Mutations in a minibinder directed at a clostridial phospholipase C/D domain

The target was a phospholipase C/D domain-containing protein from Clostridia, possibly one domain of it: MRKKSHILVARYLADQMPATKSLQSHRKAFCLGSILPDIKPSFLTKKHEYFGTFDEVQRKMEALVNSSPQECKERVYWRRAGEVMHYMADYFTFPHNKNFTGNLYEHNKYEKHLKNYLKRYINSGAAAQLTIIPVYFGSFQELVAYIKKAHEGYLLKERNIVEDIQYILRICSQVIHGILQLAAVRLGSENILFPVAC

The starting design was a 90-residue minibinder: RRRRRRFRRLLVFFEYMFVEFLDALRELRAEGDLDDDDARDLYAEYMRDFREEAAKRGDDDDDDDRRDVREFADDFERTFKYRFEEMLSR

Predicted structure:
């Protein structure tokens, strides 16, 4: 996705979590994290494609679940969470997948249209009406398996901008909530909100 | 040679990426959403990524290419550190 699309997704996710006070205090760090993979030099060698990056992103997700409250600033935690959301959104963006056969012009055109539609989808209030069924994860491996199955299902469907947006918003929401839920279980309290410190 | 031409094009791209990186930091800092410690953390991450990318380009069999990449990385680090510190001083 384009940088503006990543910002729109990050804002949508933050808006859906008003009770997460740590996130609300660090919304800008979360948004920065969501574009950071596109502005680092590693962008030249790390394609934001599922098959090339998911092992690394899996380790990043696990680190967020296992973050020590005593060892991490909240701002750094949410920046890293934004980075995970960046990759997750790209996995459900058609030009970032192996079955996209378009050239660079078609890639850029698709992403421009997706950005414009996503902005309208959010601003019209349609995104707020999207039903996102909460998923409870018994372990980190269940979260990983869920993402793998969702991506396999995504690859089997006809891809278009509307389906991409719905997959992106649903999966990103389910994954960020899943990370927070797993970390809350690990810390032994649901009243401990992420992050305490990273 | 073709690899050297691609490397020079990557140099222009690395400069562009650094300008974009600094602009993102300036925007957050101006809104009070980035303290200097976080900015220095992000700069250190950026420069570590840069050195890793430069090292990959220097892993060719050609010793002249390896030396050129090292000299480039050193020059970039000095120049980019100056620009970064100047951004923080404002």
């Amino acid at each position: 996705m384009r940088k503006k699309s990543h910002i729109l997704v990050a804002r949508y996710l933050a808006d859906q979590m008003p009770a997460t006070k740590s996130l609300q205090s660090h919304r800008k760090a979360f948004c920065l994290g969501s574009i950071l993979p596109d502005i680092k030099p590693s962008f030249l060698t790390k394609k934001h494609e599922y098959f090339g990056t998911f092992d690394e992103v899996q380790r990043k997700m696990e680190a967020l679940v296992n973050s020590s409250p005593q060892e991490c600033k909240e701002r750094v935690y949410w920046r890293r969470a934004g980075e995970v959301m960046h990759y997750m959104a790209d996995y459900f963006t058609f030009p970032h997948n192996k079955n996209f056969t378009g050239n660079l012009y078609e890639h850029n055109k698709y992403e421009k249209h997706l950005k414009n539609y996503l902005k309208r989808y959010i601003n019209s209030g349609a995104a707020a009406q999207l039903t996102i069924i909460p998923v409870y994860f018994g372990s980190f491996q269940e979260l990983v398996a869920y993402i793998k199955k969702a991506h396999e299902g995504y690859l089997l469907k006809e891809r278009n901008i509307v389906e991409d947006i719905q997959y992106i918003l649903r999966i990103c929401s389910q994954v960020i909530h899943g990370i927070l839920q797993l970390a809350a279980v690990r810390l032994g309290s649901e009243n401990i909100l992420f992050p305490v410190a990273c | 040679r073709r690899r050297r031409r691609r490397f020079r094009r990557l140099l222009v791209f690395f400069e562009y990426m650094f300008v974009e990186f600094l602009d993102a930091l300036r925007e957050l800092r101006a809104e009070g959403d980035l303290d200097d410690d976080d900015a220095r953390d992000l700069y250190a991450e950026y420069m570590r990524d840069f050195r890793e990318e430069a090292a990959k380009r220097g892993d060719d069999d050609d010793d002249d290419d390896r030396r050129d990449v090292r000299e480039f990385a050193d020059d970039f680090e000095r120049t980019f550190k100056y620009r970064f510190e100047e951004m923080l001083s404002r």

The site was mostly helical. It combined nonpolar target residues (L32, I39, P41, F43, L44) with basic ones (K3, K28, K40, K73, R75, R79), and the binder met it with two helices and their connecting loop. All structures and outcomes were computed, not measured, each effect coming from a comparison of predicted interfaces. Every round mutated the current lead, meaning the best binder design up to that point.

Round 1 changed Y to W at position 46, and the variant was predicted to bind more tightly. On the second helix, the tyrosine had rested against target K40 and P41. Tryptophan kept both contacts and added a hydrogen bond to the backbone of target I39. Its broad ring and NH donor probably explained the gain, which came despite a lost salt bridge between binder E45 and target R79. The mutation was kept.

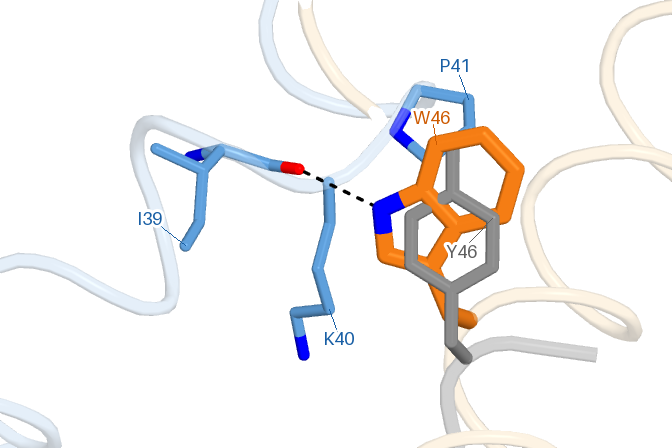
Y to W at position 46, with the old side chain in gray, the new one in orange and target I39, K40 and P41 in blue. Dashes in these pictures mark polar contacts in a single prediction; the description keeps to bonds found in a majority of the models.

Round 2 combined M to L at position 17 with F to L at position 50, and the pair ranked higher. On the first helix, methionine had reached target I39, K40, P41, F43 and L44, whereas leucine touched only I39. Position 50, on the second helix, stayed against target P41, and binder K56 gained a hydrogen bond to target T45. The contacts did not clearly explain the improvement or single out either leucine. Both were carried forward.

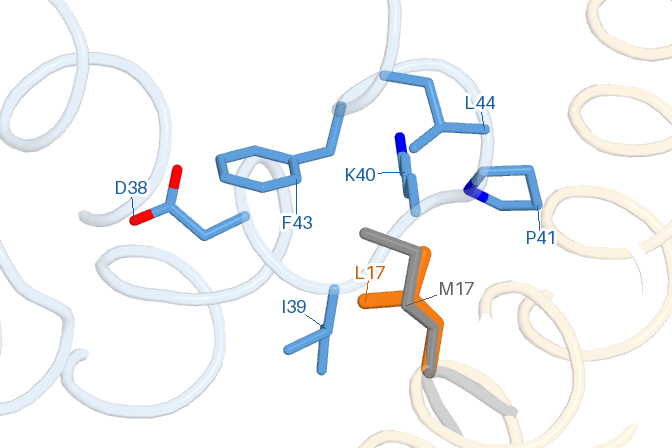
M to L at position 17, beside target I39, K40, P41, F43 and L44.

In round 3, D to N at position 35 left the ranking about the same. This loop aspartate had formed salt bridges with target K73 and R75, while the neutral amide only grazed R75. Those charge pairs therefore seemed dispensable, perhaps because binder D38 engaged the same residues. The mutation was not adopted.

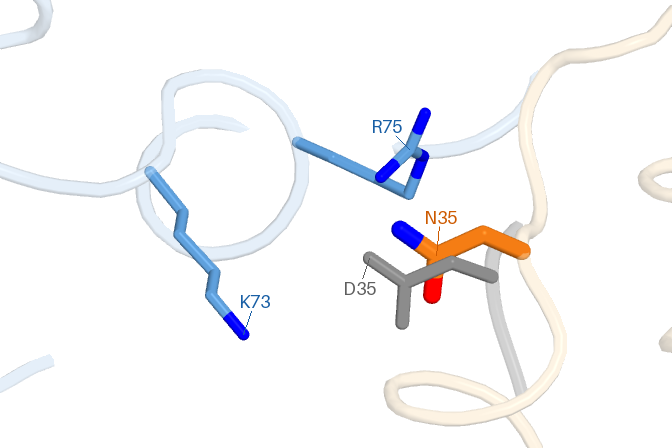
D to N at position 35, with target K73 and R75.

Round 4 made F to I at position 14 and W to Y at position 46, and predicted binding weakened. On the first helix, isoleucine retained the phenylalanine's contact with target L44 but lost P41. Tyrosine preserved the tryptophan's contacts, this time including the backbone hydrogen bond, which suggested that ring size might matter beyond that bond. Either smaller side chain could have covered target P41 less well, and neither was kept.

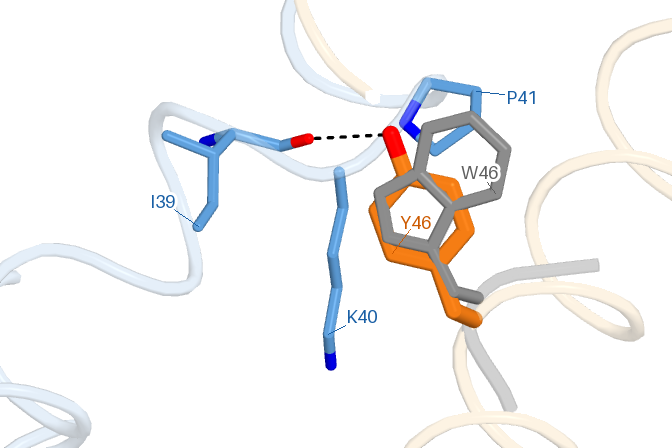
W to Y at position 46, with target I39, K40 and P41.

With L to F at position 28 and D to E at position 49, the round 5 design ranked higher. Near the end of the first helix, phenylalanine added target C31 to the leucine's contacts with K28 and L32. On the second helix, the longer glutamate formed a salt bridge with target K40 while keeping the hydrogen bonds to S42. Fuller packing, better charge pairing or both may have helped, and this design became the current lead.

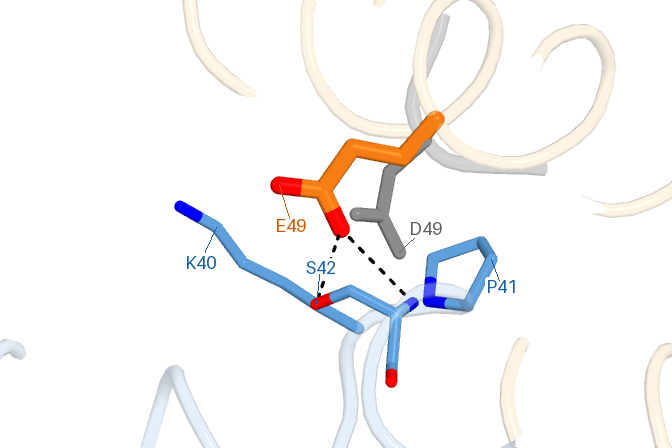
D to E at position 49, with target K40, P41 and S42.

Round 6, D to E at position 41, made no appreciable difference to predicted binding. The aspartate, on the second helix, had no stable partner on the target, and glutamate only brushed target R79. The current lead stood.

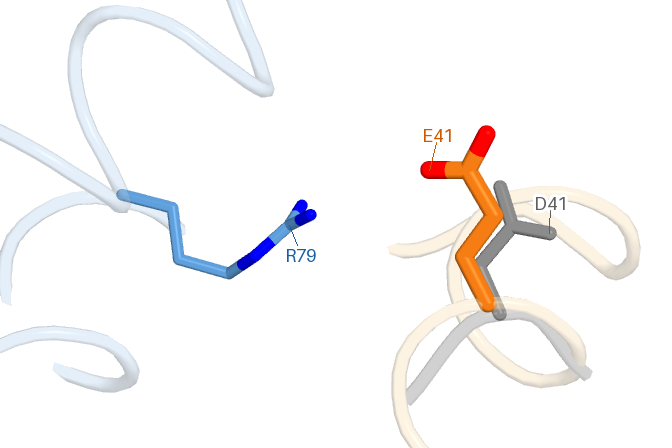
D to E at position 41, near target R79.

Round 7 introduced F to W at position 14 and F to H at position 21, and the design ranked far lower. In the current lead, F14 lay against target P41 and L44, and F21 against target L36 and I39. The variant could not be placed reliably on the target, so its contacts were unknown. Tryptophan may have been too bulky, or histidine too polar for its nonpolar neighbors. Both were discarded.

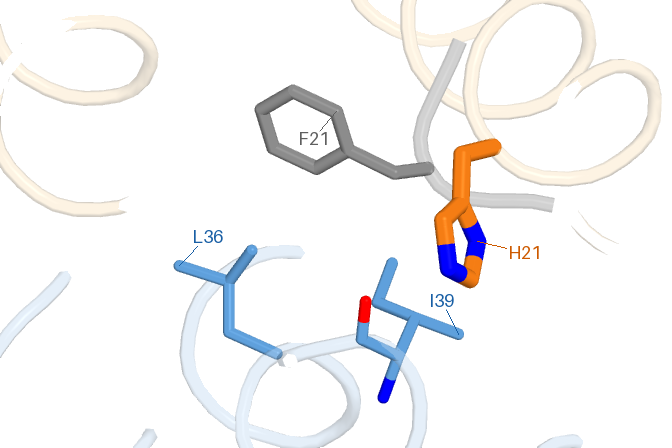
F to H at position 21, with the variant overlaid on the earlier design's pose beside target L36 and I39.

After F to G at position 13 in round 8, the design ranked about level with the current lead. Removing this first-helix ring left little contact with target L44, but binder L17 picked up target P41 and F43, possibly in compensation. The ring appeared inessential, although the current lead retained it.

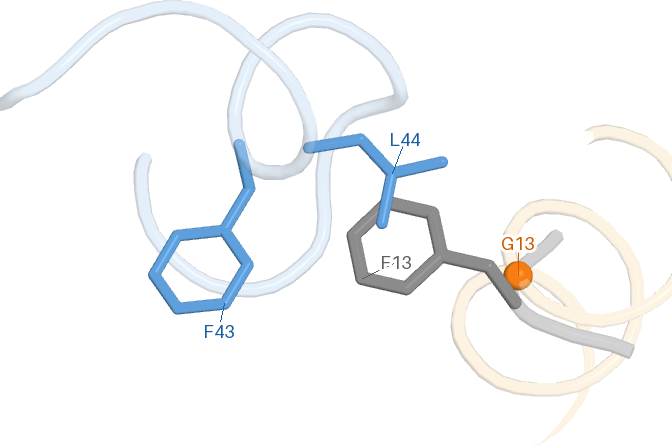
F to G at position 13, with target F43 and L44.

Round 9 paired D to E at position 41 with L to V at position 42, and the variant was predicted to bind more weakly. Binder E41 now formed a salt bridge with target R79, and valine added target L36 to the leucine's contact with R79. In the loop, however, binder D33 lost its hydrogen bond to target H26 and its packing against H26 and A29. Since the glutamate alone had been neutral, valine or the combination was the likelier cause. The pair was dropped.

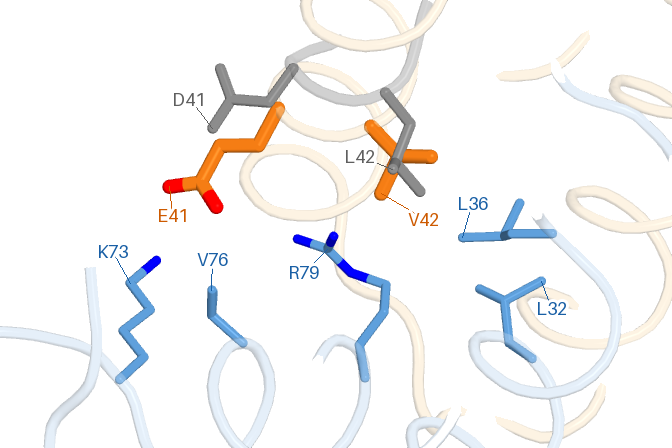
L to V at position 42 and D to E at position 41, with target L32, L36, K73, V76 and R79.

In round 10, F to M at position 28 and L to Q at position 50 sent the design far down the ranking. Methionine touched target A29 and L32 but gave up the ring's contacts with K28 and C31. Glutamine still met target P41, placing a polar amide beside a nonpolar ring. Poorer hydrophobic packing at either position was plausible, and neither mutation was retained.

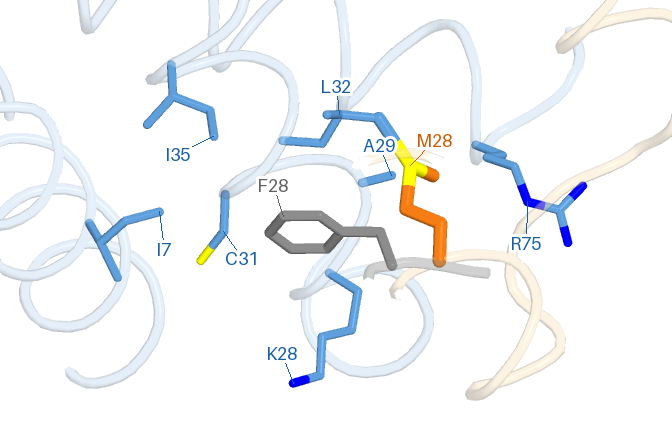
F to M at position 28, among target K28, A29, C31 and L32.

Round 11 changed D to Q at position 38 and E to D at position 53, and predicted binding was much weaker. Early in the second helix, glutamine replaced salt bridges to target K73 and R75 with a hydrogen bond and packing against R75. Further along, the shorter aspartate held target P41 and T45 but no longer reached S42. Lost charge, lost reach or both could have been responsible, and the current lead was unchanged.

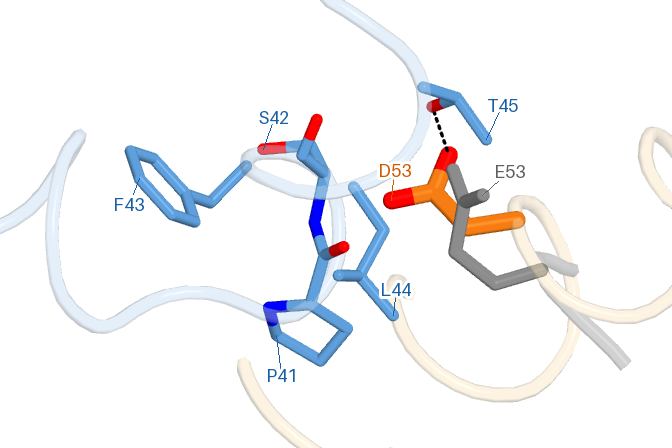
E to D at position 53, with target P41, S42 and T45.

Round 12 tested L to Q at position 11 with E to Q at position 53, and the ranking held roughly steady. Position 11, on the first helix, made no lasting target contact in either form. Binder Q53 reproduced the glutamate's contacts with target P41, S42 and T45, including the hydrogen bond to T45, so charge appeared unnecessary there. Neither mutation was taken up.

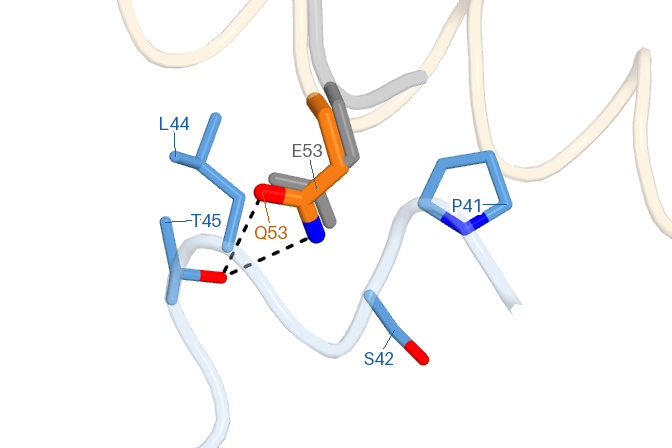
E to Q at position 53, with target P41, S42, L44 and T45.

The round 13 variant, F to P at position 14 with R to A at position 57, ranked lower. Proline lost the phenylalanine's contact with target P41 and scarcely reached L44, and it also tends to distort helices. Position 57, on the second helix, had no consistent target contact before or after, making the proline the more probable cause. Both were set aside.

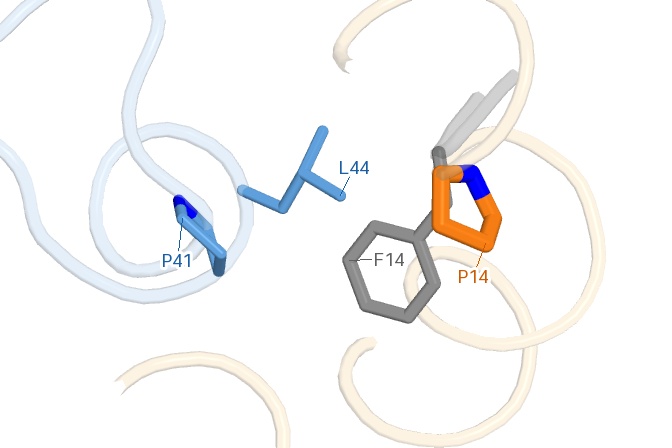
F to P at position 14, with target P41 and L44.

Round 14 made L to R at position 10 and F to L at position 28, giving a design predicted to bind far more weakly. On the first helix, L10 had only skimmed target L44, and arginine found no stable partner. Leucine at 28 kept target L32 but lost K28 and C31, and the salt bridge from binder E31 to target K28 disappeared. This again suggested a role for the ring, though a cost from arginine could not be excluded. The current lead remained.

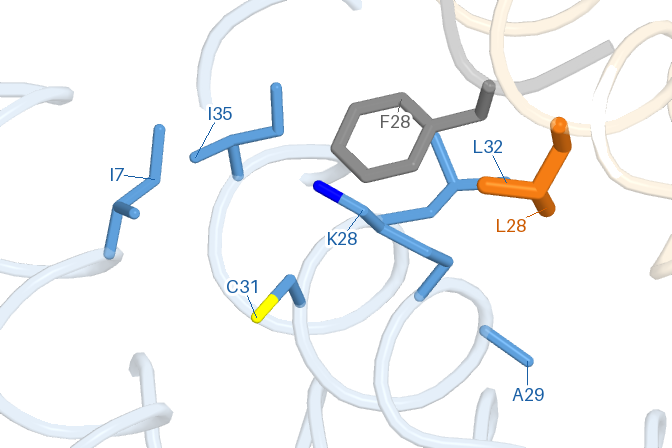
F to L at position 28, among target K28, A29, C31 and L32.

In round 15, D to E at position 33 and L to M at position 50 ranked lower together. In the loop, glutamate preserved contacts with target H26 and K28 but lost the aspartate's hydrogen bond to the A29 backbone and its salt bridge to R75. Methionine lay against target P41 as leucine had. The contacts pointed to a closer fit for the shorter acid, but its effect was not isolated. Neither mutation was kept.

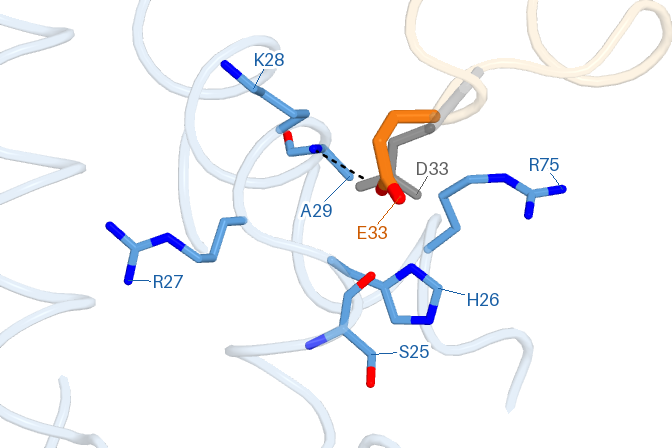
D to E at position 33, with target H26, K28, A29 and R75.

Round 16 combined F to Y at position 28 with L to R at position 42, and predicted binding fell sharply. Tyrosine retained the phenylalanine's contacts with target K28, C31 and L32. Arginine, like leucine, touched target R79 but brought a positive charge beside it, and binder D38 lost its salt bridge to target K73. Repulsion was the likelier explanation, although the tyrosine hydroxyl may also have been unfavorable. The pair was rejected.

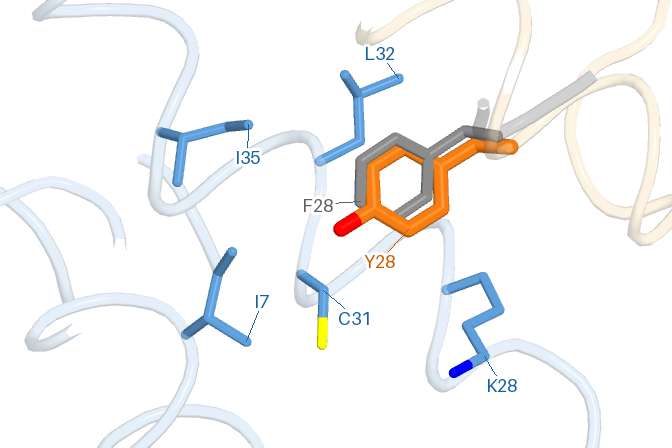
F to Y at position 28, among target I7, K28, C31, L32 and I35.

The best design overall came from round 5 and ranked far higher than the start, with a confidently predicted interface. It carried M to L at position 17, L to F at position 28, Y to W at position 46, D to E at position 49 and F to L at position 50.

Its sequence was: RRRRRRFRRLLVFFEYLFVEFLDALREFRAEGDLDDDDARDLYAEWMRELREEAAKRGDDDDDDDRRDVREFADDFERTFKYRFEEMLSR

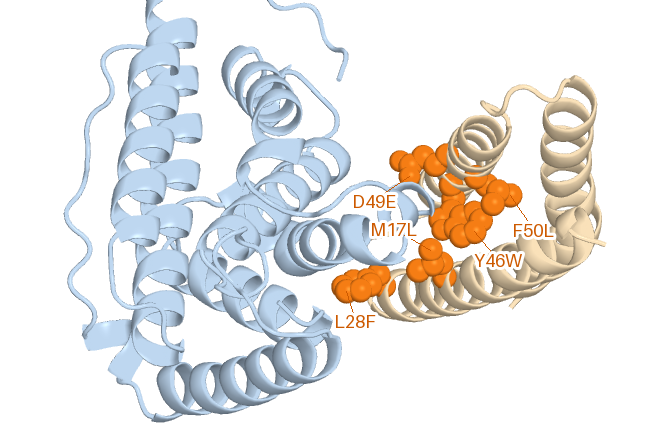
The final complex, with the target in pale blue, the binder in pale orange and side chains that differ from the start as orange spheres.

Overall, the predictions favored a binder that covered the target's I39 to L44 stretch with nonpolar side chains and met nearby basic residues with acids. The clearest preference was tryptophan at binder position 46, against target K40 and P41, as this was the only gain isolated by a single mutation. Paired mutations supported, less directly, phenylalanine at binder positions 14 and 21, leucine at 17 and 50, and phenylalanine at 28 against target K28, C31 and L32. Among the binder's polar positions, they favored aspartate at 33 and 38 near target R75, glutamate at 49 to reach target K40, and a long hydrogen-bonding side chain, E or Q, at 53. Binder positions 11, 13, 35 and 41 tolerated the substitutions tried. The lower-ranked pairs argued against replacing the binder's phenylalanines at 14, 21 and 28, lengthening 33, neutralizing 38, shortening 53, or putting a polar residue at 50, and against valine or a positive charge at 42 beside target R79.